# Substitutions in a minibinder against a Hymenobacter T9SS sorting domain protein

The target is a T9SS type A sorting domain-containing protein from Hymenobacter sp.

Target sequence: MNYYRLRLLDLDHTSTYGPVATLAVACGAASAVRLLPNPATSTVQILGLRAGQTLTVYGSDGRLVYAGPATEAAHQLEISGWATGLYLLHIRQADGTLAGTHKLVKQ

Starting binder sequence: GKDNEFILAAESPKELILMFLSDDAKAEDVEIENGNVKFKSEKLRESLFRSLGRRLGFDVSKGEIESIVVRDNRLSIMFNVDGKYYLMMLEKQ

Predicted structure:
């Protein structure tokens, strides 16, 4: 018999536990961030980032595969070594609040 | 523990998936292939999403499941609701 803790990645860089965790996370201003290309094979450009923002990317298995500060104008991710599949991109403000979420498809 | 409010007991990640489905779901209705969870029918996948919506308090008509993955005794479900993407994990303690 094993025990499993529920963890939902939707509110900050840390996980959220509990049955009352809601998906009614406050939506900030609409994000103009775009991922190009998407799907992608070797590189992805992330456009529309602002100074002070940070990026985290999780694989569909929940593993963190990238974390770093945003590069203005165009932030380039090198993904040729990433397994084929879906990835979740989180964009956060300097104060830690969630600014946007995006699906990245690696081919 | 009980201080985290959402601890589930199961024999395996496959059993966790079956717990979210209806009581008449069977082990053969769920297949795990290279970590990717597959269902015998799309209705079962939709049933899982409805169960998540009830537990987490969201409207299933406004979203869909993107992936269901089992790796290292972790069940991970990526889904979207109202254009936002979420990753739910059930992690072995």
């Amino acid at each position: 018999m094993n025990y499993y803790r529920l963890r939902l990645l939707d509110l900050d860089h840390t996980s959220t536990y509990g049955p009352v965790a809601t998906l009614a996370v406050a939506c900030g201003a609409a994000s103009a961030v775009r991922l190009l290309p998407n799907p992608a094979t070797s590189t992805v450009q992330i456009l529309g980032l602002r100074a002070g923002q940070t990026l985290t990317v999780y694989g569909s298995d929940g593993r963190l595969v990238y974390a770093g500060p945003a590069t203005e104008a165009a932030h380039q991710l090198e993904i040729s070594g990433w397994a084929t599949g879906l990835y979740l991109l989180h964009i956060r403000q300097a104060d830690g609040t969630l600014a946007g979420t995006h699906k990245l498809v690696k081919q | 523990g009980k201080d985290n409010e959402f601890i589930l007991a199961a024999e395996s990640p496959k059993e966790l998936i079956l717990m979210f489905l209806s009581d008449d779901a069977k082990a053969e209705d769920v297949e795990i292939e290279n970590g990717n969870v597959k269902f015998k029918s799309e209705k079962l996948r939709e049933s899982l999403f409805r169960s998540l919506g009830r537990r987490l308090g969201f409207d299933v008509s406004k979203g869909e499941i993107e992936s269901i993955v089992v790796r290292d005794n972790r069940l991970s479900i990526m889904f979207n609701v109202d254009g936002k993407y979420y990753l739910m994990m059930l992690e072995k303690q």

All structures and outcomes described here are computed predictions, and none comes from an experiment.

## Strands 5 and 6

The first step is R74K, on binder strand 5, where the arginine hydrogen-bonds to the backbone of target D61. The variant ranks about level with the starting design, which remains the parent, the best design so far. Lysine makes the same hydrogen bond, so either long, basic side chain seems adequate.

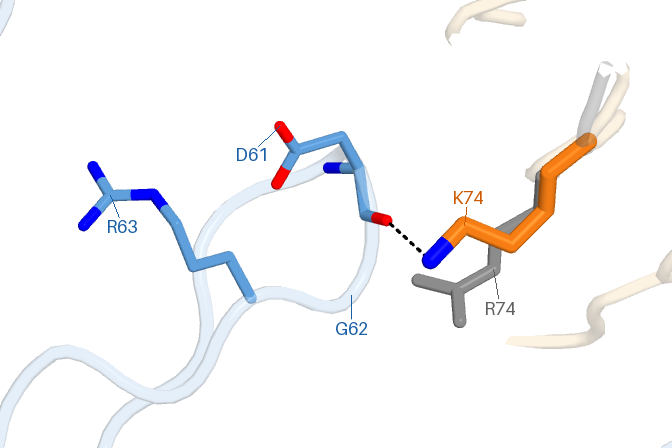
R74K beside target D61, G62 and R63, with the old side chain in gray, the new one in orange and target residues in blue. Each close-up shows one of several predicted models, with close polar atoms joined by dashes; some don't hold up in repeat predictions, and the text doesn't count them.

Step 2, E91D, shortens a strand 6 residue whose backbone pairs with that of target R5. It ranks better and becomes the parent. Aspartate keeps the pairing, while binder Y86 gains contact with target L8 and binder Q93 loses a hydrogen bond to target R5. These shifts do not clearly explain the gain.

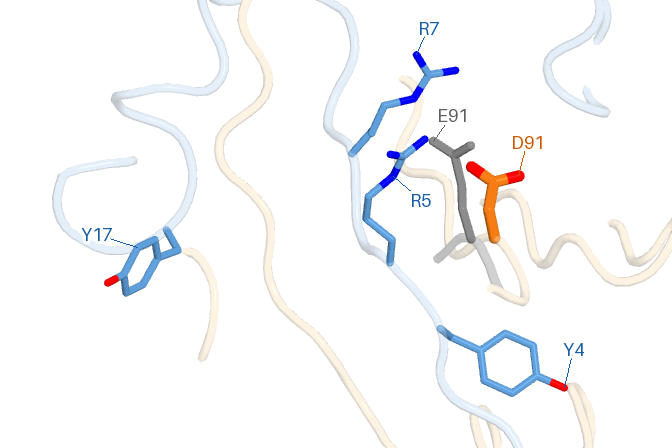
E91D with target Y4, R5, R7 and Y17.

## Helix 1 and target Y4

Step 3 is P13I, replacing a helix 1 proline that rests against target Y4. The variant outperforms the parent in silico and is carried forward. Isoleucine still touches that ring, and binder L52, R55 and L56 in helix 2 now reach target L6, although binder F6 and A10 lose some packing. Removing the rigid proline may let the helices settle differently against the target.

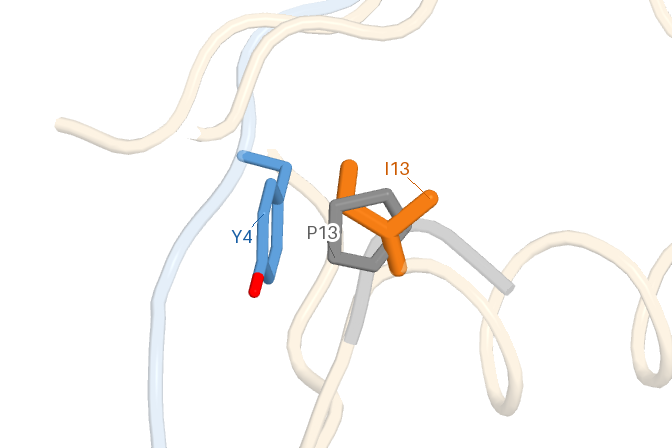
P13I next to target Y4.

## Around target D61 and the paired strands

In step 4, V69H changes a strand 4 valine that lies against target D61. It ranks far worse, and the binder can no longer be placed reliably. There are no trustworthy new contacts to read, but the larger, more polar imidazole may fit poorly in the space valine occupies.

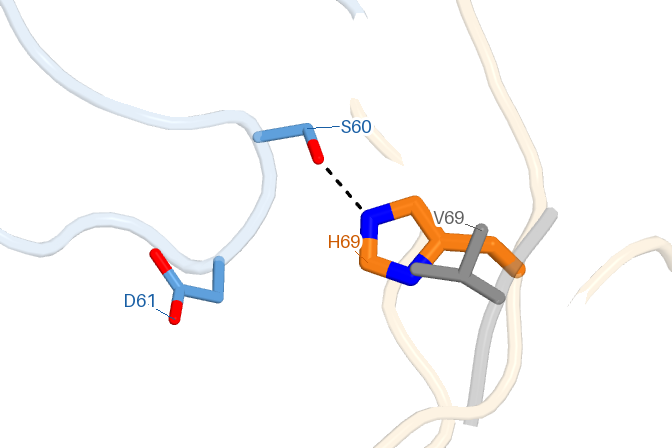
V69H near target S60 and D61.

Step 5 combines F6Y+L16R+M89E. In the parent, F6 pairs with the backbone of target L6, L16 touches target Y4, and M89 pairs with target R7 while lying across target R7 and L9. The combination underperforms by a wide margin in silico, leaving the docking uncertain. Putting charges at two hydrophobic contact positions is a plausible cause, though no substitution can be blamed individually.

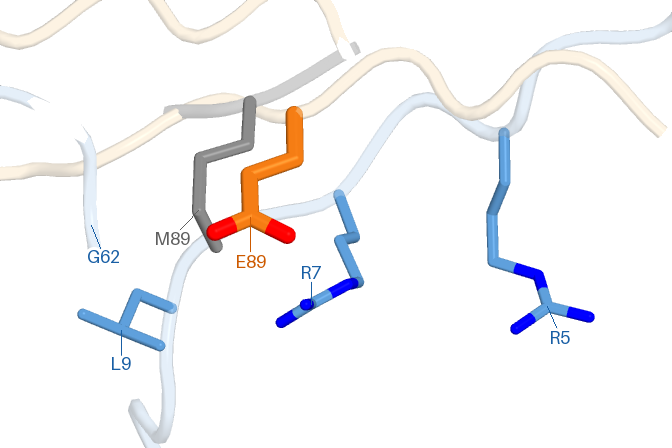
M89E, with the variant superimposed on the parent's pose, among target R5, R7, L9 and G62.

## The two ends of strand 6

Step 6 is D91M. In the current parent, the aspartate both pairs with target R5 and forms a salt bridge to target R7. Methionine ranks worse, so aspartate stays. The backbone pairing survives and the new side chain leans on target R7, but that packing apparently does not make up for the lost charge pair.

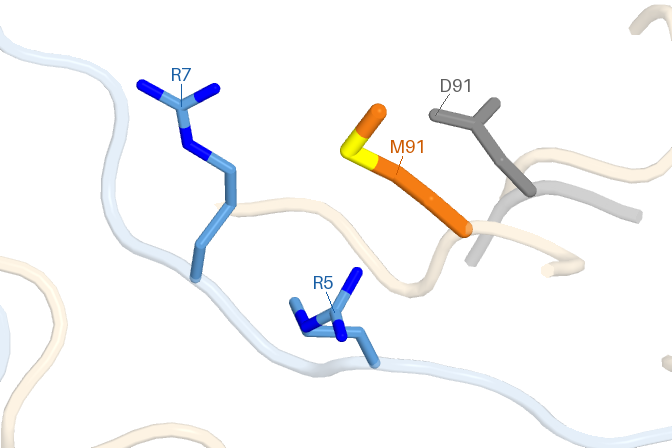
D91M alongside target R5 and R7.

At the strand's other end, step 7 makes K84E, reversing the charge of a lysine that only grazes target T101. This ranks better and joins the parent. Glutamate hydrogen-bonds to that threonine, so the gain probably comes from turning a glancing contact into a specific polar one.

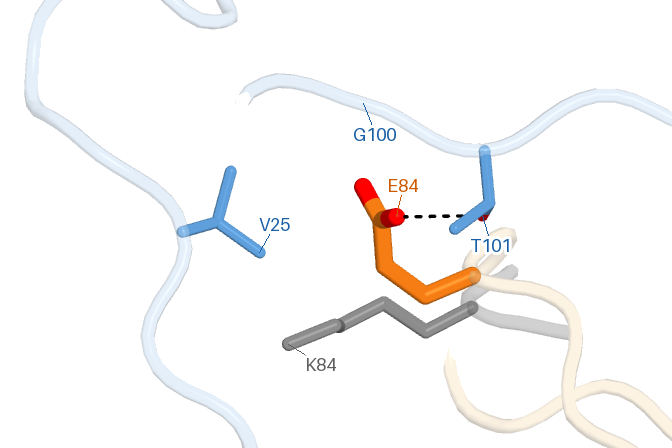
K84E with target V25, G100 and T101.

## Target L23 and the loop after helix 2

Step 8 is F58E+Y86W+K92E. Beforehand, binder F58 touches target L8, binder Y86 touches target L23, and binder K92 lies against target N2 and Y4. The trio outperforms the parent in silico, and all three substitutions are kept.

Binder E58 now lies along target L8, A21 and L23 and hydrogen-bonds to the backbone of target T22 and L23. Binder W86 spreads over target L11, L23, A24, V25 and L98, while binder E92 retains only the contact with target Y4. A broad indole suits an aliphatic patch, and a carboxylate suits exposed backbone amides. Both may contribute, but this step cannot separate them.

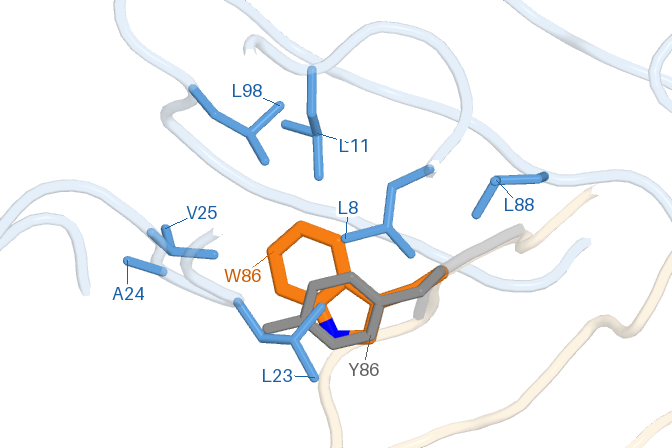
Y86W among target L8, L11, L23, A24, V25, L88 and L98.

Step 9, G57A, adds a methyl group to the neighbouring loop glycine, which just brushes target P19 and A21. The result ranks worse and is dropped. Alanine only skims target V20, while binder E58 loses its packing against target L8 and L23 and binder R55 leaves target L6. The loop may need glycine's backbone freedom to position these neighbours.

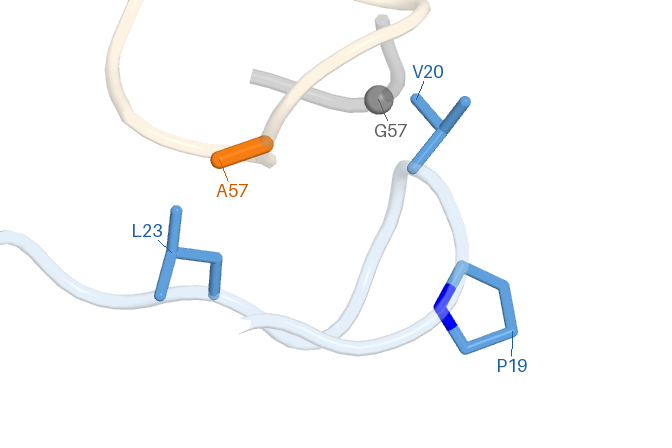
G57A near target P19, V20 and L23.

## Strand 1 and the surrounding sheet

Step 10 makes F6L+E66T+F79Y. Binder F6 pairs with and now rests against target L6, binder E66 forms a salt bridge to target K103, and binder F79 contacts target L8 and L23. The variant ranks far below the parent.

Binder L6 is left with only marginal contact and no backbone pairing, binder T66 cannot make the salt bridge, and binder Y79 keeps target L8 but loses target L23. With an interaction lost at each site, the cost may well be shared.

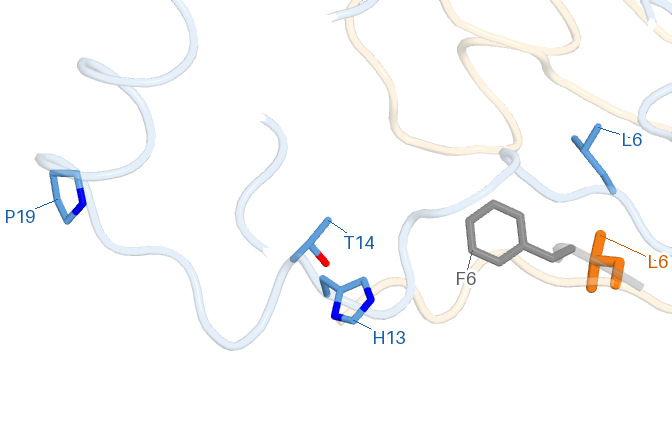
F6L with target L6, H13, T14 and P19.

Step 11 is L8N, at a strand 1 leucine whose contact is a backbone pairing with target Y4. It underperforms badly in silico, and no dependable arrangement of the complex emerges. Asparagine could in principle make the same backbone bond, so the leucine side chain probably matters in another way, perhaps by holding the strand against the binder's own core.

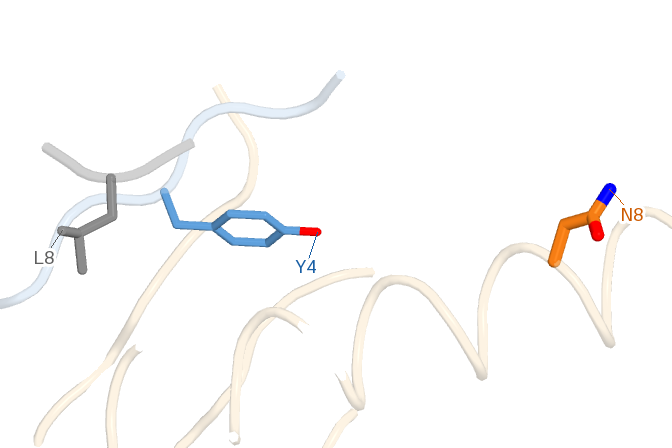
L8N, with the variant overlaid on the parent's pose, beside target Y4.

Next door, step 12 introduces A9P where alanine sits against target M1 and Y3. This ranks far worse. Proline touches the same residues, but binder E11 loses its hydrogen bond to the backbone of target M1, and the distant binder E58 loses packing with target L8 and L23. Proline lacks an amide hydrogen and restricts the backbone, so it likely distorts the strand.

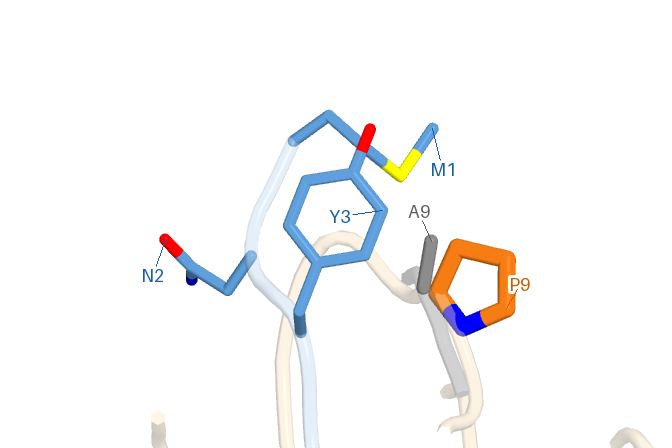
A9P against target M1, N2 and Y3.

Step 13, L8A, revisits the leucine paired with target Y4. Alanine ranks worse, and the parent is unchanged. The pairing persists, and binder N73 and E92 even gain contacts with target Y4 and N2, respectively, so the interface contacts do not explain the loss. Both substitutions here fit a need for hydrophobic bulk within the binder, with a small nonpolar residue costing less than a polar one.

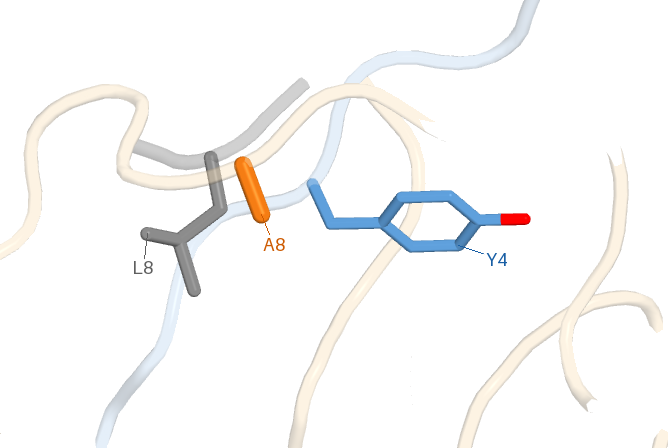
L8A beside target Y4.

## Along strand 6

Step 14 is L87T. The leucine pairs with the backbone of target L9 and also packs against that residue. With threonine the design ranks far worse, and its position on the target is unresolved. Threonine is generally comfortable in strands, so the likelier problem is a side chain too short and polar to cover the target leucine.

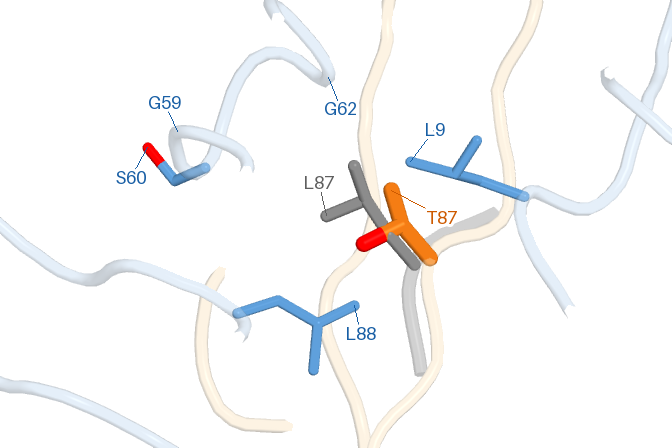
L87T among target L9, G59, S60, G62 and L88.

Step 15 combines F6M+E84M+M89E. Binder F6 pairs with and touches target L6, binder E84 contacts target V25 and hydrogen-bonds to target T101, and binder M89 lies across target R7 and L9. In silico, the variant greatly underperforms the parent.

Binder M6 preserves the phenylalanine's contacts, whereas binder M84 gives up its hydrogen bonds and touches target C27. Binder E89 keeps the backbone pairing and the target L9 contact and adds a salt bridge to target R7, which is not enough to rescue the combination. The lost hydrogen bonds or a partly buried charge could be responsible. Both variants containing M89E fare poorly, but both also change binder F6, so neither isolates it.

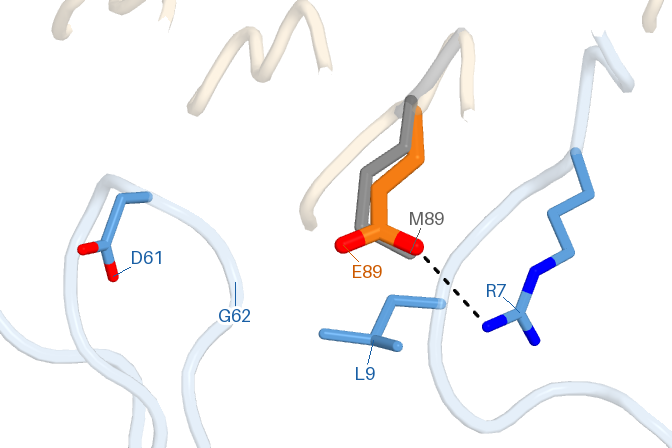
M89E with target R7, L9, D61 and G62.

Step 16 is E58L+W86L+D91E. Binder E58 holds the backbone of target T22 and L23, binder W86 covers the patch around target L23 and V25, and binder D91 bridges to target R7. The design ranks far worse and is set aside.

Binder L58 still touches target L8 and L23 but loses the hydrogen bonds, and binder L86 contacts only target A26. Binder E91 retains both pairing and salt bridge. The leucines are the obvious suspects, although step 2 suggests that returning to glutamate may also carry a cost.

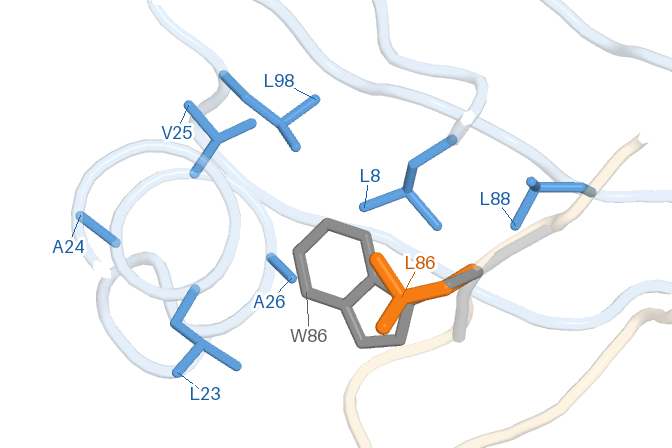
W86L among target L8, L23, A24, V25, A26, L88 and L98.

## The whole interface

The best design is the one from step 8, carrying P13I+F58E+K84E+Y86W+E91D+K92E. It ranks far better than the start, and its interface is predicted with confidence.

Final binder sequence: GKDNEFILAAESIKELILMFLSDDAKAEDVEIENGNVKFKSEKLRESLFRSLGRRLGEDVSKGEIESIVVRDNRLSIMFNVDGEYWLMMLDEQ

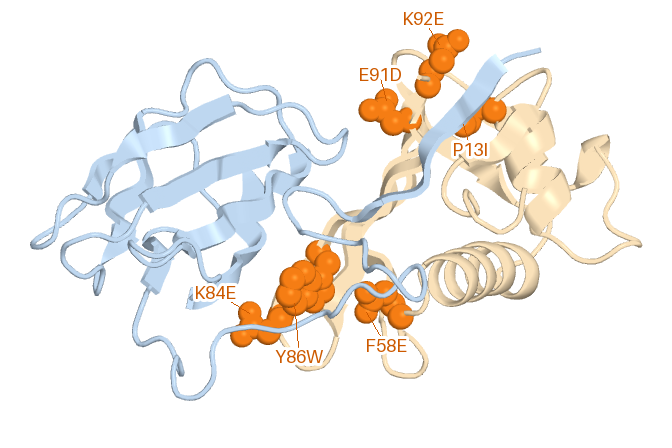
The final complex, with the target in pale blue, the binder in pale orange and side chains that differ from the start as orange spheres.

The predictions favor a binder that pairs backbones with the target's N-terminal strand from both sides. Binder F6, L8 and A10 meet target L6, Y4 and N2, while binder L87, M89, D91 and Q93 meet target L9, R7, R5 and Y3. On this framework, single substitutions support leucine at binder positions 8 and 87, isoleucine at 13, a compact valine at 69 and glycine at 57. They also favor a short acid at 91, near target R7, and a hydrogen-bonding glutamate at 84, facing target T101. Binder position 74 accepts arginine or lysine.

Evidence from combined substitutions is less specific. It points to a large aromatic at binder position 86 for the patch around target L23, and glutamate at 58 for the adjacent target backbone. It is also consistent with keeping binder F6, E66, F79 and M89.

The predictions disfavor proline at binder position 9, histidine at 69, an uncharged methionine at 91, and smaller or polar replacements for the leucines at 8 and 87. As binder L8 shows, a side chain can be worth keeping even when its residue meets the target only through the backbone.